# Changing a minibinder against a GFA family protein

The target is a GFA family protein from Paracoccaceae.

Target sequence: MRELPEFSGRCQCGAVKYSVSAGFGKANVCFCNMCKRATGSEVPSFISVPRERVTWYGTPAVYSSSDIATRGFCAKCGTPLYYAGNDSDTWGLAAGTADVSISPDVVFYYNQHPEWLASLDDLPRPDFEASACSGDDQSA

Starting binder: GYENLSKRERRRQALLEAEEYFPDKDLDAYQLFDTYTYETGDDDPTPEEFIAYIEEQFAAYEAAR

Computed backbone of the complex, before any changes:
């Protein structure tokens, strides 16, 4: 546990937003297959904070991830927003939805990390500022 | 007694014992249990089996560092 700044986050389309007051929290990466599939990411990451520190604007859609946990997502754009144990007092917010970068404190299932992650800095980088992520290609 | 607990109560007990066994409370016992079940297909481990699994994950992580 460490002190985190106050921060906010949202889904891709903005229909669901949240704010988190400053306070103690933690962050993790989980390379398990469940988290990869639930987030669609090879590097799933979560920011765990007490539920009372989070204010939601808009309502996440929710499904039972298992007998003991739910996952929230945006019904309009599909963005995964959280993992939460049914009896847990924390939200595991999907780190990619946060407006700040919070470094992970721990990694689970490290042996399942993608091989390419060790070579990330060696991948070629385009010279241009044109962006396939400007919204033109993603929104269609 | 323990042997008369429901499956849900046994799961709760395994979560509680894992949190007690690892004094560092940064452990996400829910996420780890849920992942154990998803990866192995076993949704009813004893607390001892679950703790041993967690120890294996920590040992594998340390060895890979």

Every structure and binding outcome here is a computer prediction rather than a measurement.

## 1. Positions 27 and 60

Can a mutant carrying p.Leu27Ser and p.Ala60Ile out-bind the starting design? The prediction says it can, and it becomes our baseline.

Leu27 only grazes target Lys26, whereas serine hydrogen-bonds to target Ser48. Binder Asp28 gains a salt bridge to Lys26 as binder Asp26 lets go of it. Ile60 makes no steady contact, so this rearrangement may matter more, though neither change is tested alone.

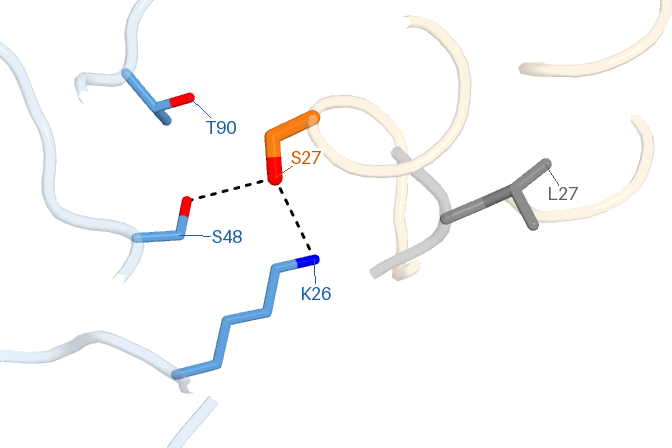
The p.Leu27Ser change, with the old binder laid onto the new pose: old side chain gray, new orange, and target Lys26, Ser48 and Thr90 blue. Throughout, dashed lines are the polar contacts of just the one model drawn; a bond that most other predictions lack is treated as absent in the text.

## 2. Positions 30 and 53

Briefly, what should we expect from p.Tyr30Arg with p.Tyr53Asn? They are expected to diminish binding greatly.

In the baseline, Tyr30 lies against target Ile68, Tyr83 and Gly85, while Tyr53 hydrogen-bonds to target Tyr109. Losing aromatic surface may hurt, but the mutant cannot be placed reliably, so its contacts are unknown.

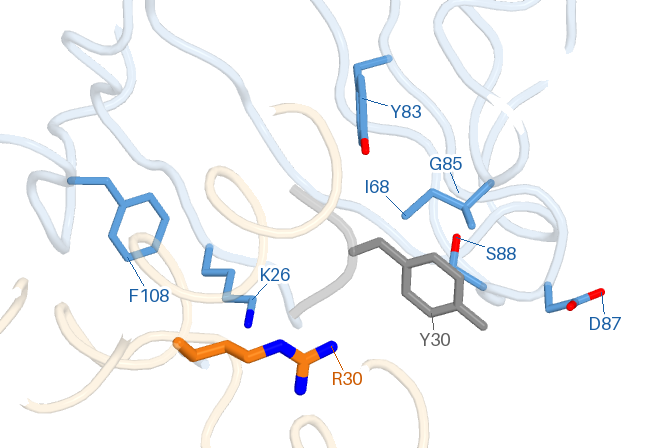
The p.Tyr30Arg change, laid onto the earlier pose near target Ile68, Tyr83 and Gly85.

## 3. Positions 27 and 35

Will p.Ser27His and p.Thr35Ile let the binder engage more strongly? No, the prediction is weaker binding.

These replace the serine bonded to target Ser48 and the threonine nestled against target Cys32 and Tyr109. Extra bulk may fit poorly, although the new pose is too uncertain to tell.

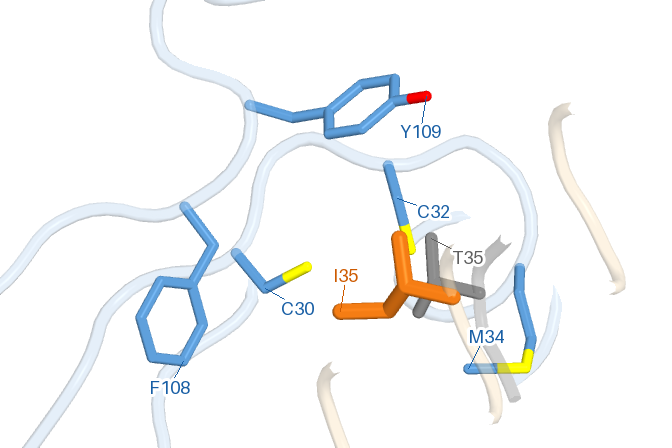
The p.Thr35Ile change beside target Cys32 and Tyr109.

## 4. Positions 33 and 34

What is the predicted effect of p.Phe33Ile with p.Asp34Asn? Negative, and strongly so.

Phe33 touches target Ile68, and Asp34 hydrogen-bonds to target Ser66 and Tyr83. A carboxylate plausibly suits those hydroxyls better than a neutral amide, but no dependable pose emerges, and either change could be responsible.

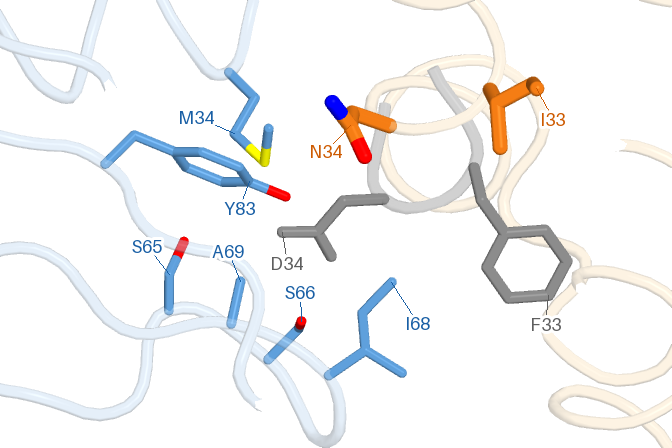
The p.Asp34Asn and p.Phe33Ile changes, laid onto the earlier pose near target Ser66, Ile68 and Tyr83.

## 5. Positions 35 and 53

Does the binder gain or lose affinity with p.Thr35Ser and p.Tyr53Asn? It loses a great deal of predicted affinity.

Both original residues touch target Tyr109, and both replacements are smaller. With no trustworthy placement for this mutant, contacts cannot explain the loss.

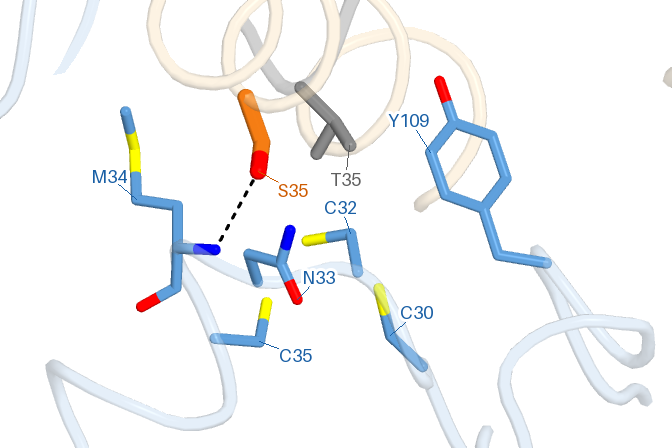
The p.Thr35Ser change near target Cys32, Asn33 and Tyr109.

## 6. Positions 31 and 58

Can p.Gln31Leu with p.Phe58Lys beat the baseline? No, predicted binding falls far short.

Leucine cannot reproduce the hydrogen bond from Gln31 to target Asn28, and lysine puts a charge where Phe58 meets target Phe108. Either could be costly, though the mutant's pose is unresolved.

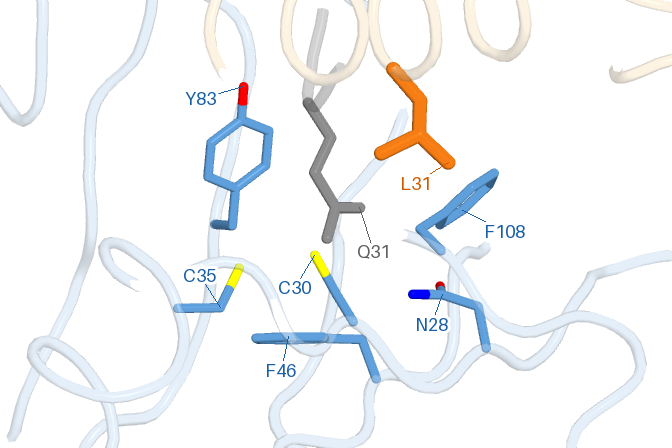
The p.Gln31Leu change near target Asn28 and Tyr83.

## 7. Positions 25 and 26

What would you expect of p.Lys25Tyr with p.Asp26Ala? They are expected to enhance binding, and both enter the baseline.

Lys25, in a binder loop, has no steady partner, but tyrosine reaches target Lys26 and Val106. Position 26 makes no lasting contact before or after. The added ring surface probably helps, even though binder Ser27 loses its hydrogen bond to target Ser48.

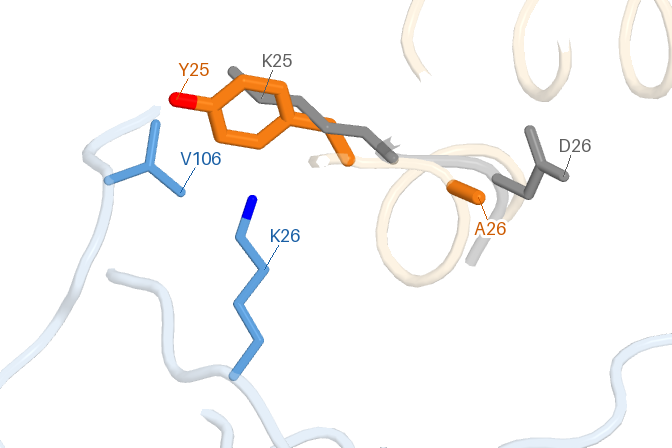
The p.Lys25Tyr and p.Asp26Ala changes with target Lys26 and Val106.

## 8. Positions 25 and 35

Will p.Tyr25Glu and p.Thr35Leu strengthen the hold? No, the modelled hold is weaker.

Glu25 forms a salt bridge with target Lys26 but gives up Val106. Leu35 reaches further, to target Cys30 and Met34, yet the backbone hydrogen bond to target Tyr109 disappears, as do the bonds from binder Glu39 to target Asn33. The new contacts apparently fail to repay those lost.

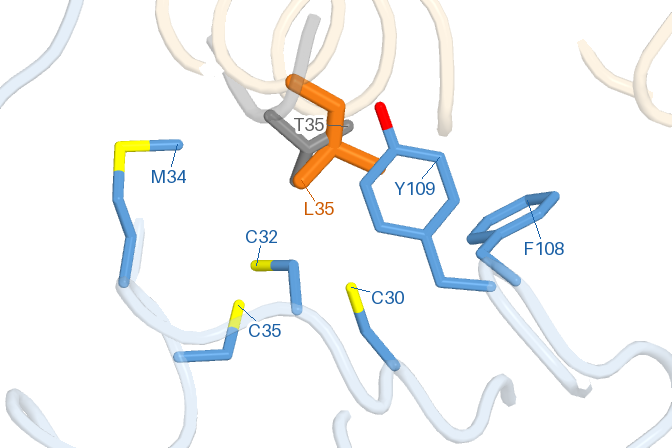
The p.Thr35Leu change among target Cys30, Cys32, Met34 and Tyr109.

## 9. Positions 35 and 39

What verdict describes the computed effect of p.Thr35Val with p.Glu39Met? Negative.

Valine still touches target Cys32 and Tyr109, without the backbone bond to the latter. Methionine keeps Tyr109 but loses glutamate's hydrogen bonds to target Asn33, suggesting that this patch wants a polar partner.

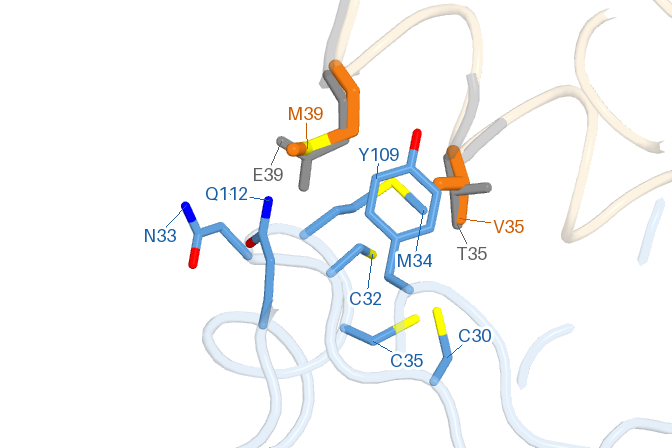
The p.Thr35Val and p.Glu39Met changes near target Cys32, Asn33 and Tyr109.

## 10. Positions 53 and 57

Could you tell me whether p.Tyr53Lys with p.Gln57Arg gains or loses affinity? It is predicted to lose.

Tyr53 and Gln57 both hydrogen-bond to target Tyr109. Lys53 finds no stable partner and Arg57 merely brushes that tyrosine, which likely loosens the binder's third helix from the target.

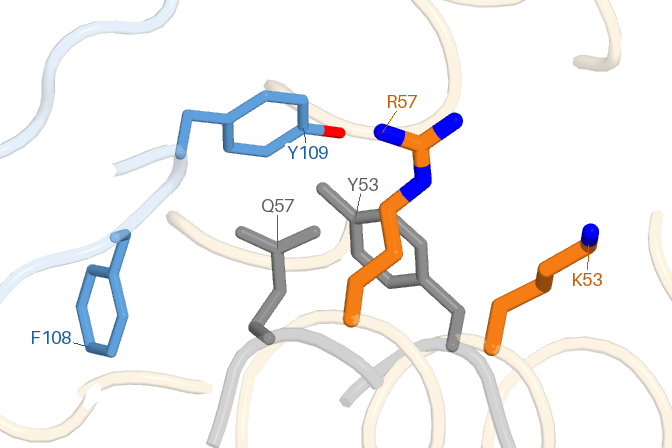
The p.Gln57Arg and p.Tyr53Lys changes beside target Phe108 and Tyr109.

## 11. Positions 27 and 35

Can the p.Ser27Ile, p.Thr35Glu mutant out-bind the baseline? No, it falls short in the prediction.

Ile27 settles against target Met1, Lys26, Ser48 and Thr90, which serine only skims. However, Glu35 brings a charge beside target Cys30 and Cys32, and binder Asp28 loses its hydrogen bond to target Asn28. These costs may outweigh the added packing.

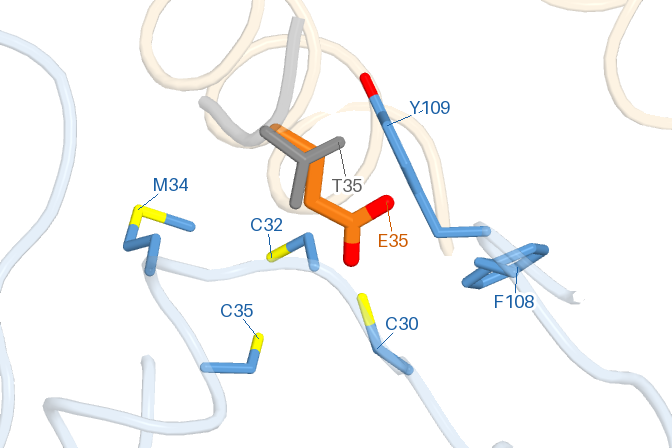
The p.Thr35Glu change near target Cys30, Cys32 and Tyr109.

## 12. Positions 11 and 35

A short answer, please: what should p.Arg11Gln with p.Thr35Ser do? They are expected to enhance binding, and both are carried forward.

Position 11 trades a salt bridge with target Asp67 for contact with target Ile68. Ser35 stays against target Cys32 and Tyr109, though the backbone hydrogen bond goes. These contacts do not clearly explain the gain.

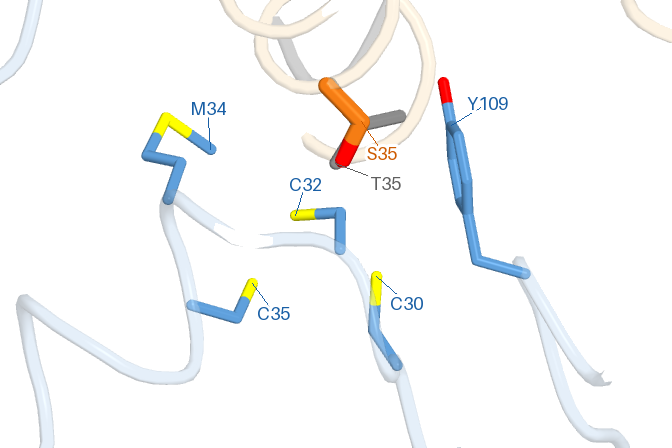
The p.Thr35Ser change beside target Cys32 and Tyr109.

## 13. Positions 30 and 39

Will p.Tyr30Arg and p.Glu39Asp make the binder engage more strongly? No, far less strongly, as modelled.

Arg30 keeps the backbone bond to target Tyr83 but no longer rests against it or target Asp87. Asp39, a carbon shorter than glutamate, loses hold of target Cys32, Asn33 and Tyr109. Both ring shape and reach seem to matter, though their shares cannot be separated.

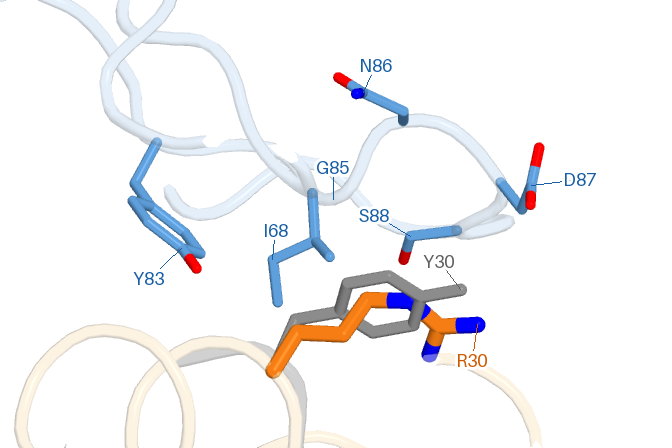
The p.Tyr30Arg change among target Ile68, Tyr83 and Asp87.

## 14. Positions 25 and 32

How do p.Tyr25Asp and p.Leu32Gln affect predicted binding? Negatively.

Asp25 hydrogen-bonds to target Ser48 but abandons target Val106 and Phe108. Gln32 keeps leucine's contact with Phe108 and adds a bond to target Tyr109. Meanwhile, binder Asp28 and Gln31 lose their bonds to target Asn28. The new polar contacts seem a poor exchange.

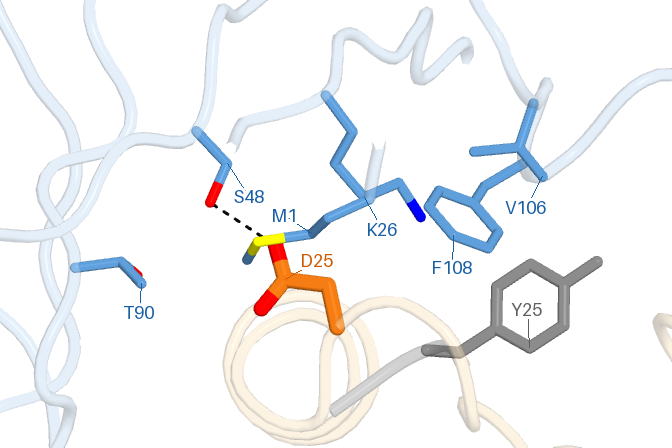
The p.Tyr25Asp change near target Lys26, Ser48 and Val106.

## 15. Positions 33 and 53

Is affinity gained or lost with p.Phe33Tyr and p.Tyr53Asn? Predicted affinity is gained, and both join the baseline.

Tyr33 preserves the contact with target Ile68. Asn53 keeps a hydrogen bond to target Tyr109 without the ring packing, and binder Glu39 gains one to target Gln112, which may help. Ser35 and Asn53 fare very badly together in mutant 5, so their effect appears to depend on the surrounding sequence.

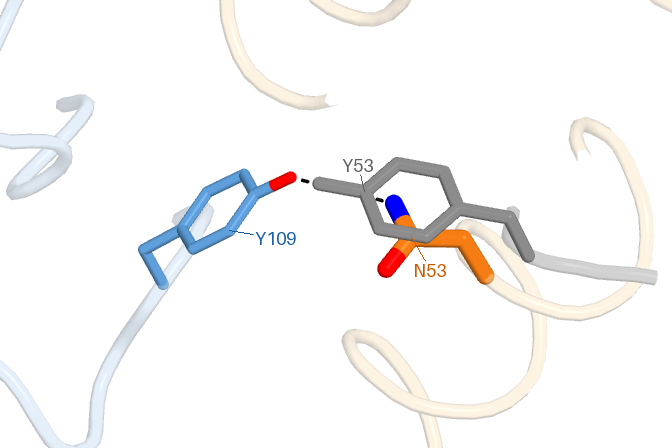
The p.Tyr53Asn change beside target Tyr109.

## 16. Positions 7 and 15

Can p.Lys7Arg with p.Leu15Lys outdo the baseline? No, computed binding falls far short.

Arg7 turns a glancing contact with target Asp67 into a salt bridge, while Lys15 loses leucine's light touch on target Ile68. Binder Gln11 also leaves Ile68, and binder Tyr30 and Gln31 loosen on target Tyr83. That wider disturbance may overwhelm the salt bridge.

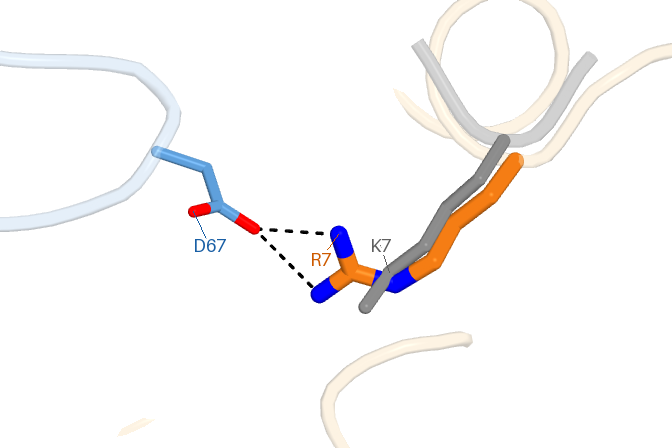
The p.Lys7Arg change beside target Asp67.

## What does this target want?

The best design is mutant 15, predicted to bind far better than the start, with a confidently modelled interface. It carries p.Arg11Gln, p.Lys25Tyr, p.Asp26Ala, p.Leu27Ser, p.Phe33Tyr, p.Thr35Ser, p.Tyr53Asn and p.Ala60Ile.

Final sequence: GYENLSKRERQRQALLEAEEYFPDYASDAYQLYDSYTYETGDDDPTPEEFIANIEEQFAIYEAAR

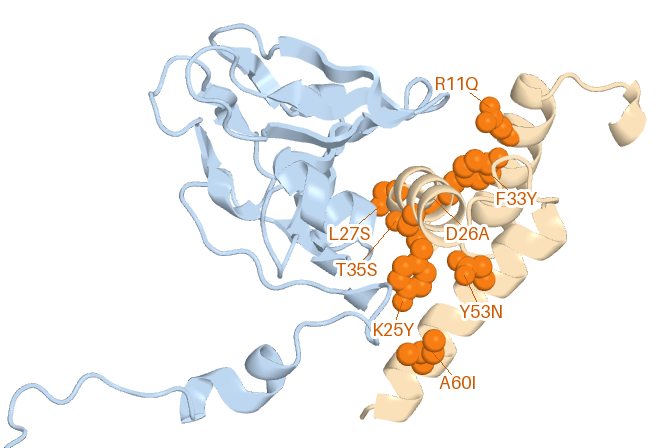
The final complex, with the target pale blue, the binder pale orange and side chains that differ from the start as orange spheres.

Because changes come in pairs, preferences at single positions remain inferences. The binder's second helix carries most of the interface. There, the predictions favor aromatic rings at 30 and 33 against target Ile68, Gln31 bonded to target Asn28, Asp34 bonded to target Ser66 and Tyr83, a small hydroxyl side chain at 35, and a glutamate at 39 to reach target Asn33.

Around that core, they favor tyrosine at 25 against target Val106, nonpolar residues at 32 and 58 against target Phe108, and neutral polar residues at 53 and 57 beside target Tyr109. They disfavor acids at 25, larger or nonpolar side chains at 35, positive charges at 15, 30, 53, 57 and 58, and new salt bridges bought at the expense of existing packing and hydrogen bonds.